Editing a minibinder against a DUF1697 protein

The target is a DUF1697 domain-containing protein from Reichenbachiella.

Target sequence: MKKYVALLRGINVSGQKKIKMAELKAALEAAGLQAVQTYIQSGNVVFESEQSAAACSTCIEQVIREQWAYEVPTLVVEQERLPGIISDNPYVERGEETRKLYFCFLYEQPSSDRIQVLADADLKGDEYVLRGDVLYLCYHQGAGKTKMDNKFVESKLQVSATSRNWNTTCKLSEM

Starting binder: SQEGLLRRLERIIDDVEGSLTPEEAKDPRRRVREMRRRGYYPKEELQDVVEDVMGYVAEEDRGDLRELLRAIARQ

This is the structural model for those sequences.
Amino acid sequence: MKKYVALLRGINVSGQKKIKMAELKAALEAAGLQAVQTYIQSGNVVFESEQSAAACSTCIEQVIREQWAYEVPTLVVEQERLPGIISDNPYVERGEETRKLYFCFLYEQPSSDRIQVLADADLKGDEYVLRGDVLYLCYHQGAGKTKMDNKFVESKLQVSATSRNWNTTCKLSEM
Amino acid sequence: SQEGLLRRLERIIDDVEGSLTPEEAKDPRRRVREMRRRGYYPKEELQDVVEDVMGYVAEEDRGDLRELLRAIARQ
């Protein structure tokens, strides 16, 4: 039995892909996920399962398709990875305010040529560090003004990605 | 006034921006801009934006948003 975090991409934004968290919890429990907890409306789920992360991701995506007819890319990671990801944040070491800090979780490792494409982009003063499959983001301009939104990162790196802020990532590590 | 309520919403969005993804931060700002462009801010549309923002933040950060909902309801 492993404890997982599922990050749903792009629900409950712009009146699109509306999913009530209580209904999502019930649907995932009915599908066999154990000890399901949700956190805020952004599509953060903590649960337990004997299955692999990939199998859990497929299961969650299928449940959402069947019950809501939405396509919602879903990343599943082991919860135990999060404390190390949080402590490795280079911008905390540099003393940046945590309200500027985000974790962009990549669904797979980008190729070196795509990494260079991102490195060459004009980020208008916002910063990142790539460590493994996590892009650590520092939004000096703020999340509402940044050029480095999820679609931009995916376009440059040619991999799927889902981002969460510092406070949410910390909360998910402790649930 | 509705314009005053919109300015309060914008200030609150700025205050909680670190709790929002870029997508969650940009959407309510866009909806406020669209309402301003039209010059028409129906109560229900304002409430919907406030409720979406409130759903993105932790319970302890929702106080100002609840107060704003109450102010909108009194319009």

All structures and binding outcomes here are computed predictions; none has been measured.

1. The first candidate puts phenylalanine in place of Leu20, tyrosine in place of Pro22 and tryptophan in place of Tyr56. In the starting binder, our initial reference, Pro22 nestles against target Tyr102, Tyr139, Ala143, Thr146 and Asp149. Leu20's backbone hydrogen-bonds to target Tyr102, and Tyr56 to the backbone of target Asn12. Predicted affinity falls sharply, with no reliable bound arrangement. Three larger side chains may overcrowd the interface.

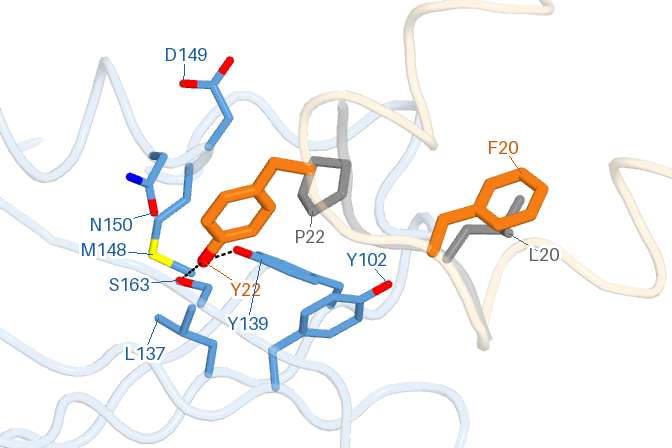
Tyrosine in place of Pro22 and phenylalanine in place of Leu20 near target Tyr102, Tyr139 and Asp149, with old side chains gray, new ones orange and target residues blue. In every panel, a dashed line is a polar contact in that particular model; the discussion ignores those that don't recur across predictions.

2. Next comes isoleucine in place of Gly18, a first-helix residue that grazes target Arg99, Tyr102 and Asn165, again with tryptophan in place of Tyr56. Computed binding goes far down, and the binder's placement becomes uncertain. Either position may lack room for the added bulk.

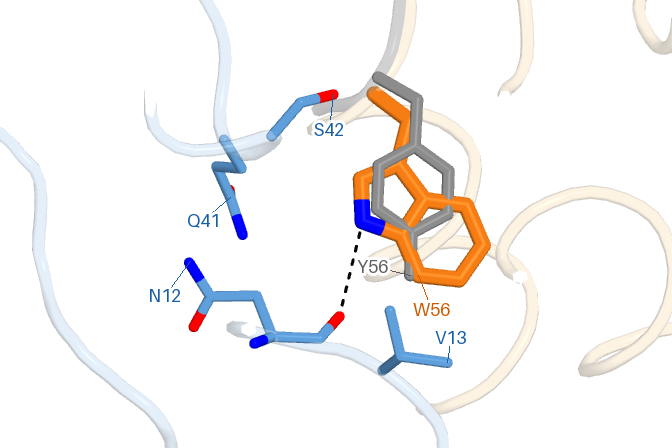
Tryptophan in place of Tyr56, beside target Asn12, Gln41 and Ser42.

3. The binder's second helix takes asparagine in place of Glu24 and serine in place of Lys26. Glu24 hydrogen-bonds to target Ser42, while Lys26 contacts target Gly144 and Thr146 and forms a salt bridge with Asp149. Predicted affinity decreases steeply, leaving no dependable complex. Serine cannot preserve that charge pair, which may be part of the cost.

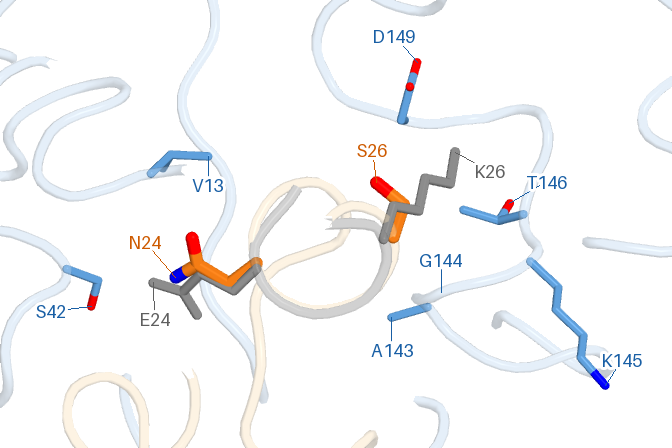
Serine in place of Lys26 and asparagine in place of Glu24, with target Ser42, Thr146 and Asp149.

4. This candidate has arginine in place of Tyr40, a binder loop residue with no lasting target contact, and phenylalanine in place of Arg62, which brushes target Ile40 from the fourth helix. The result is a large fall in predicted affinity and no settled placement. The sparse original contacts do not explain it.

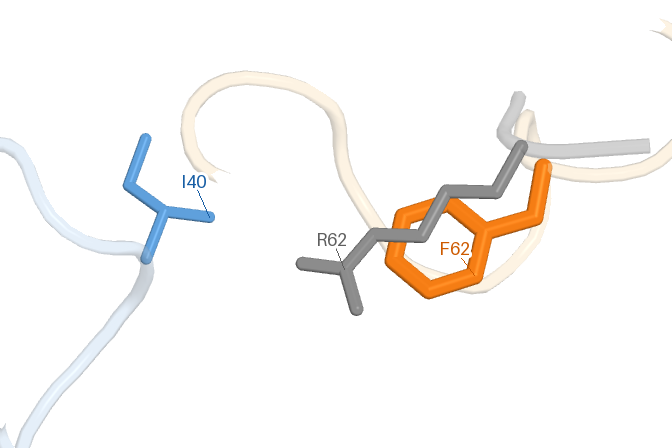
Phenylalanine in place of Arg62, near target Ile40.

5. Aspartate goes in place of Ser19, whose backbone hydrogen-bonds to target Asn165, and lysine in place of Arg70, which has no regular partner on the target. Computed binding goes up, and both edits enter the reference. Asp19 keeps the backbone bond and adds a hydrogen bond to target Asn167. A carboxylate is a good acceptor for an amide, making this the likelier cause, though neither edit is tested alone.

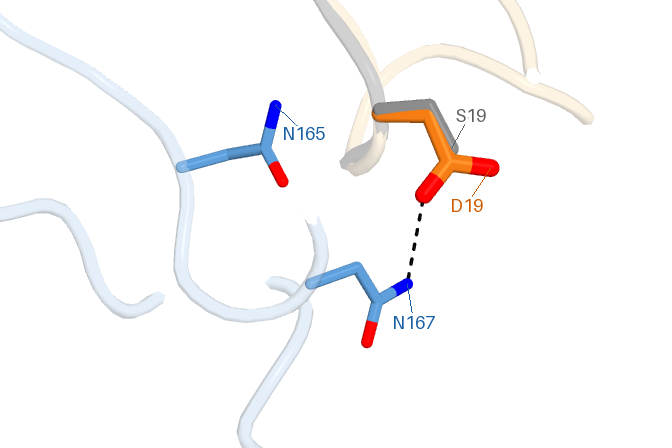
Aspartate in place of Ser19, with target Asn165 and Asn167.

6. Three edits arrive together: glycine in place of Asp27, asparagine in place of Glu51 and lysine in place of Gly63. Only Asp27 consistently engages the target, touching and hydrogen-bonding to its Ser14. Predicted affinity rises, so this becomes the reference. Gly27 hardly reaches Ser14, and binder Glu23 now rests against target Asn150. Binder Pro22, Ala25 and Lys26 lose their packing on target Tyr102, Ala143 and Gly144, respectively. The Ser14 bonds appear dispensable, but the contacts offer no clear reason for the gain.

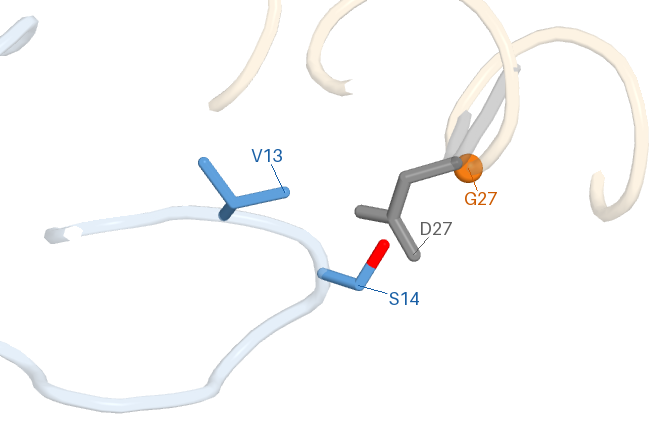
Glycine in place of Asp27, beside target Val13 and Ser14.

7. Here the binder carries lysine in place of Glu23 and phenylalanine in place of Val57. Glu23 hydrogen-bonds to the backbone of target Asn150 but lies near the similarly charged Asp149; Val57 skims target Ile40. Predicted affinity decreases greatly, and no trustworthy complex emerges. Reversing the charge looks attractive, yet it may sacrifice the backbone bond, or the phenylalanine may not fit.

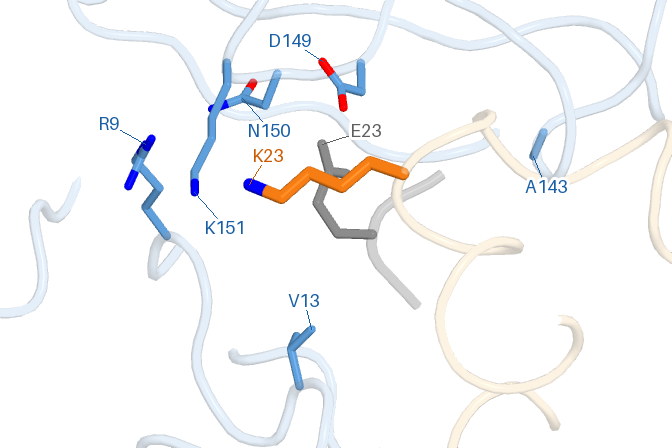
Lysine in place of Glu23, overlaid on the reference's pose near target Asp149, Asn150 and Lys151.

8. The edits are methionine in place of Pro22, which sits against target Tyr139 and its neighbours, and leucine in place of Gly55, which bonds backbone to backbone with target Gln41. Computed binding goes down heavily, with the binder's position unresolved. Proline and glycine both have unusual backbone preferences, so replacing either could distort a contact region.

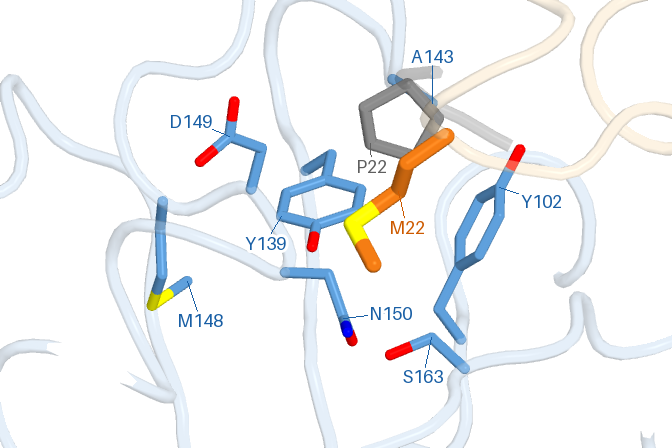
Methionine in place of Pro22, among target Tyr102, Tyr139, Ala143 and Asp149.

9. A single edit puts valine in place of Ala25, a second-helix residue that only just reaches target Gly144. Predicted affinity increases, and the reference takes on Val25. It packs against target Ala143, suggesting that a slightly larger nonpolar group fills a small gap beside this loop.

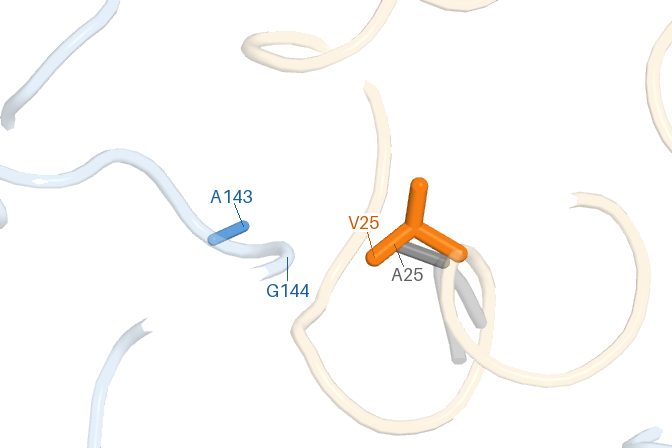
Valine in place of Ala25, next to target Ala143 and Gly144.

10. This candidate combines phenylalanine in place of Pro22, leucine in place of Tyr56 and asparagine in place of Arg62. In the reference, Pro22 still lies against target Tyr139, Tyr56 bonds to target Asn12 and leans on Gln41, and Arg62 grazes target Ile40. Predicted affinity falls a long way, without a credible bound structure. Disturbing two contact patches at once is a plausible cause.

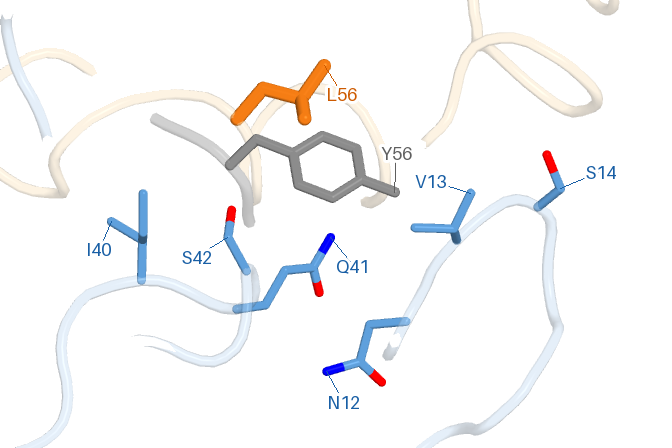
Leucine in place of Tyr56, overlaid on the reference's pose near target Asn12 and Gln41.

11. Now come methionine in place of Glu17, phenylalanine in place of Tyr56 and lysine in place of Val57. Glu17 lies along target Gly142 and Ala143 and hydrogen-bonds to Tyr102 and Gly144; the other two sit by target Asn12, Gln41 and Ile40. Computed binding goes sharply down. Met17 holds no stable contact, Phe56 packs against target Asn12, Gln41 and Ser42 without the hydrogen bond, and Lys57 remains marginal. Binder Thr21 gains contact with target Tyr102, while Val25 loses its packing. The new packing probably cannot make up for the missing hydrogen bonds.

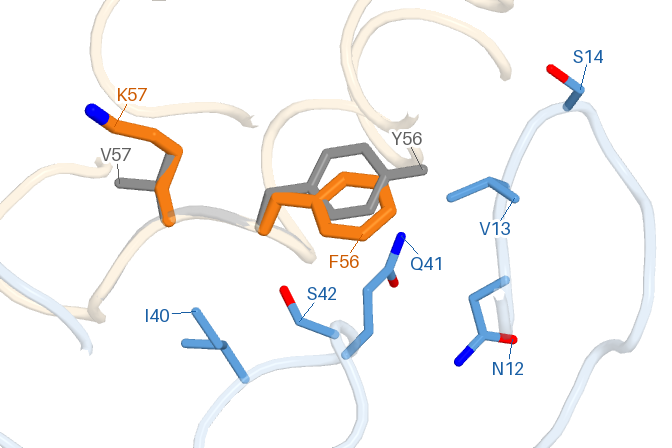
Phenylalanine in place of Tyr56 and lysine in place of Val57, with target Asn12, Ile40 and Gln41.

12. Valine in place of Ile12 and histidine in place of Tyr40 alter two binder residues with no persistent target contact. Predicted affinity is essentially unchanged, and the reference stays. Neither new residue engages the target, which likely explains the indifference.

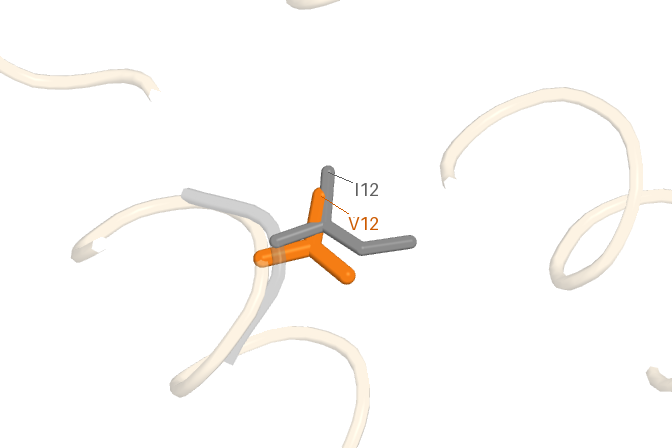
Valine in place of Ile12, with no target residue near enough to draw.

13. The binder receives alanine in place of Gly18, tyrosine in place of Leu20 and leucine in place of Lys26. Gly18 and Leu20 adjoin target Tyr102, and Lys26 pairs with target Asp149. A large decrease in predicted affinity follows, with no clear docking position. The lost salt bridge or crowding near Tyr102 could be responsible.

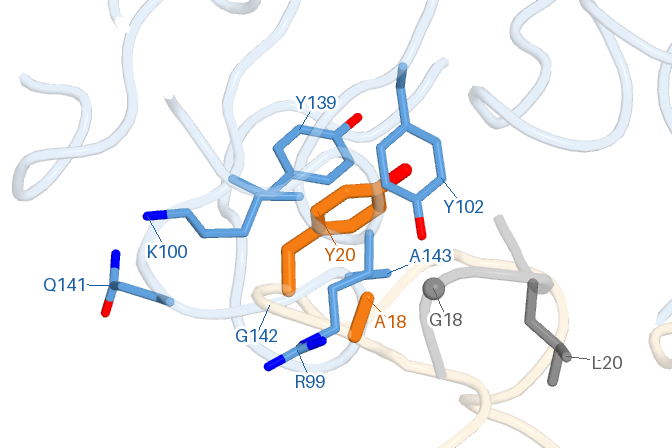
Tyrosine in place of Leu20 and alanine in place of Gly18, overlaid on the reference's pose near target Arg99, Tyr102 and Tyr139.

14. Isoleucine goes in place of Val25, the partner of target Ala143, and leucine in place of Arg62, at the edge of target Ile40. Computed binding goes down. Ile25 only brushes target Ala143 and Gly144, and Leu62 has no lasting contact, although binder Glu17 gains a bond to Ala143's backbone. Isoleucine may fit less neatly than valine, but losing Arg62 could also matter.

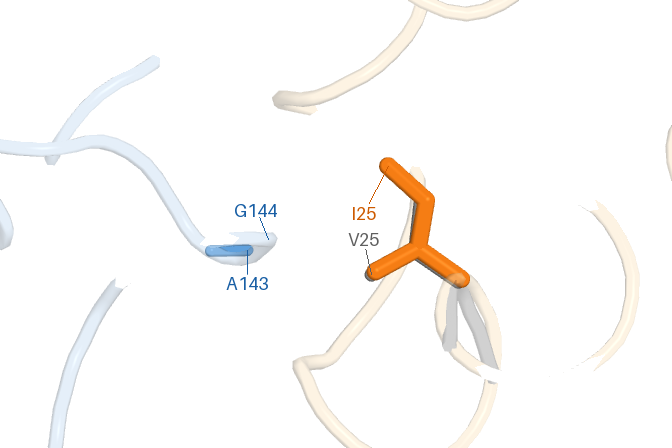
Isoleucine in place of Val25, beside target Ala143 and Gly144.

15. This candidate has glutamine in place of Val25 and tyrosine in place of Gly27, which lie by target Ala143 and Ser14, respectively. Predicted affinity falls. Gln25 packs against target Ala143 and Gly144 and bonds to the latter's backbone, while Tyr27 rests on Ser14. Binder Glu17 gains a salt bridge with target Arg99 but stops packing on Ala143. That shift, or the cost of burying polar groups, may outweigh the added contacts.

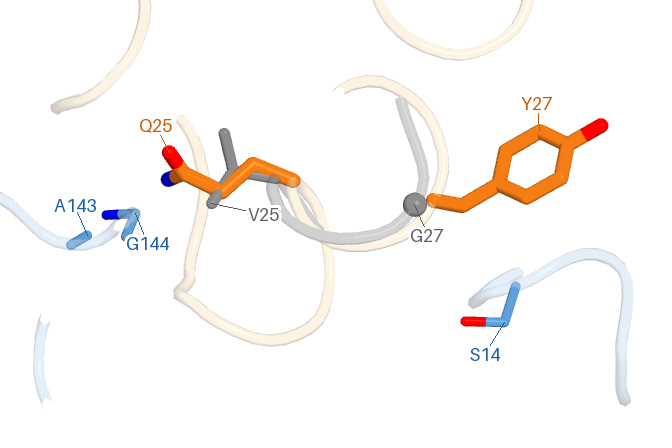
Glutamine in place of Val25 and tyrosine in place of Gly27, with target Ser14, Ala143 and Gly144.

16. Proline in place of Glu17 accompanies arginine in place of Lys26 and lysine in place of Arg29. Glu17 bonds to the backbone of target Gly144, which Arg29 scarcely reaches, and Lys26 pairs with target Asp149. Predicted affinity decreases steeply. Arg26 keeps the salt bridge, and Lys29 bonds to Gly144. Pro17 retains contact with target Tyr102 and Ala143 but loses Gly142 and Gly144, so the missing glutamate is a reasonable suspect.

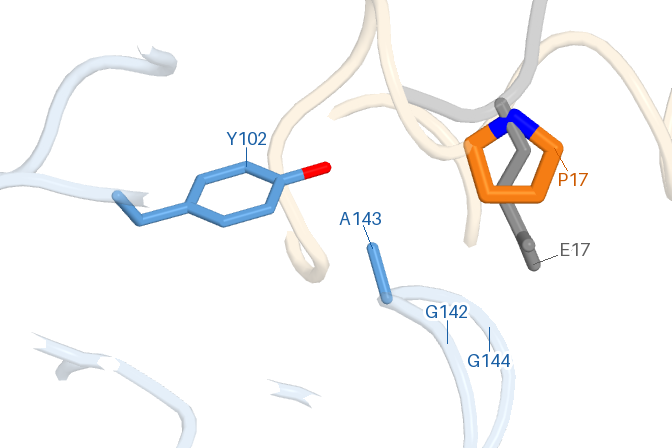
Proline in place of Glu17, near target Tyr102, Gly142, Ala143 and Gly144.

The best design is candidate 9, with predicted affinity far above the start. It carries Asp19, Val25, Gly27, Asn51, Lys63 and Lys70.

Final binder: SQEGLLRRLERIIDDVEGDLTPEEVKGPRRRVREMRRRGYYPKEELQDVVNDVMGYVAEEDRKDLRELLKAIARQ

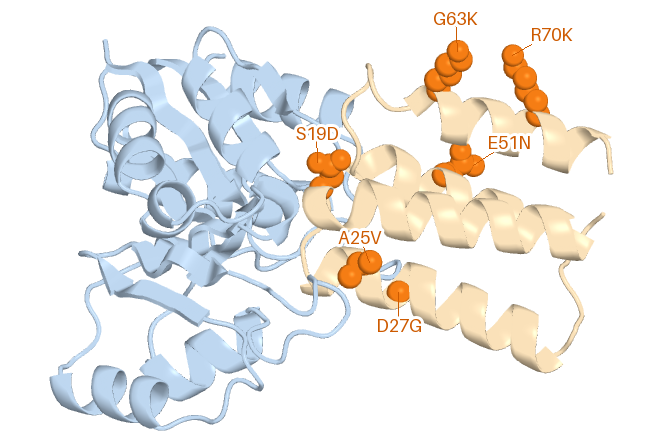
The final complex, with the target pale blue, the binder pale orange and side chains that differ from the start as orange spheres.

The predictions favor a binder that holds two patches. In the main one, binder Glu17 and Pro22 lie against the target loop around Ala143, joined by a compact nonpolar residue at position 25, where valine is the only edit shown to help alone. Binder Asp19, Glu23 and Glu24 offer hydrogen bonds to target Asn167, Asn150 and Ser42, and a positive charge at binder position 26 meets target Asp149. In the second patch, the backbones of binder Asp52 and Gly55 bond to target Gln41, while binder Tyr56 supplies a ring for Gln41 and a hydroxyl for target Asn12.

The predictions disfavor added bulk at binder positions 18, 20, 22 and 55, side chains longer than valine at 25, and removing Glu17, Tyr56, Arg62 or the charge at 26. These cautions all come from combined edits, so each is tentative for any one position.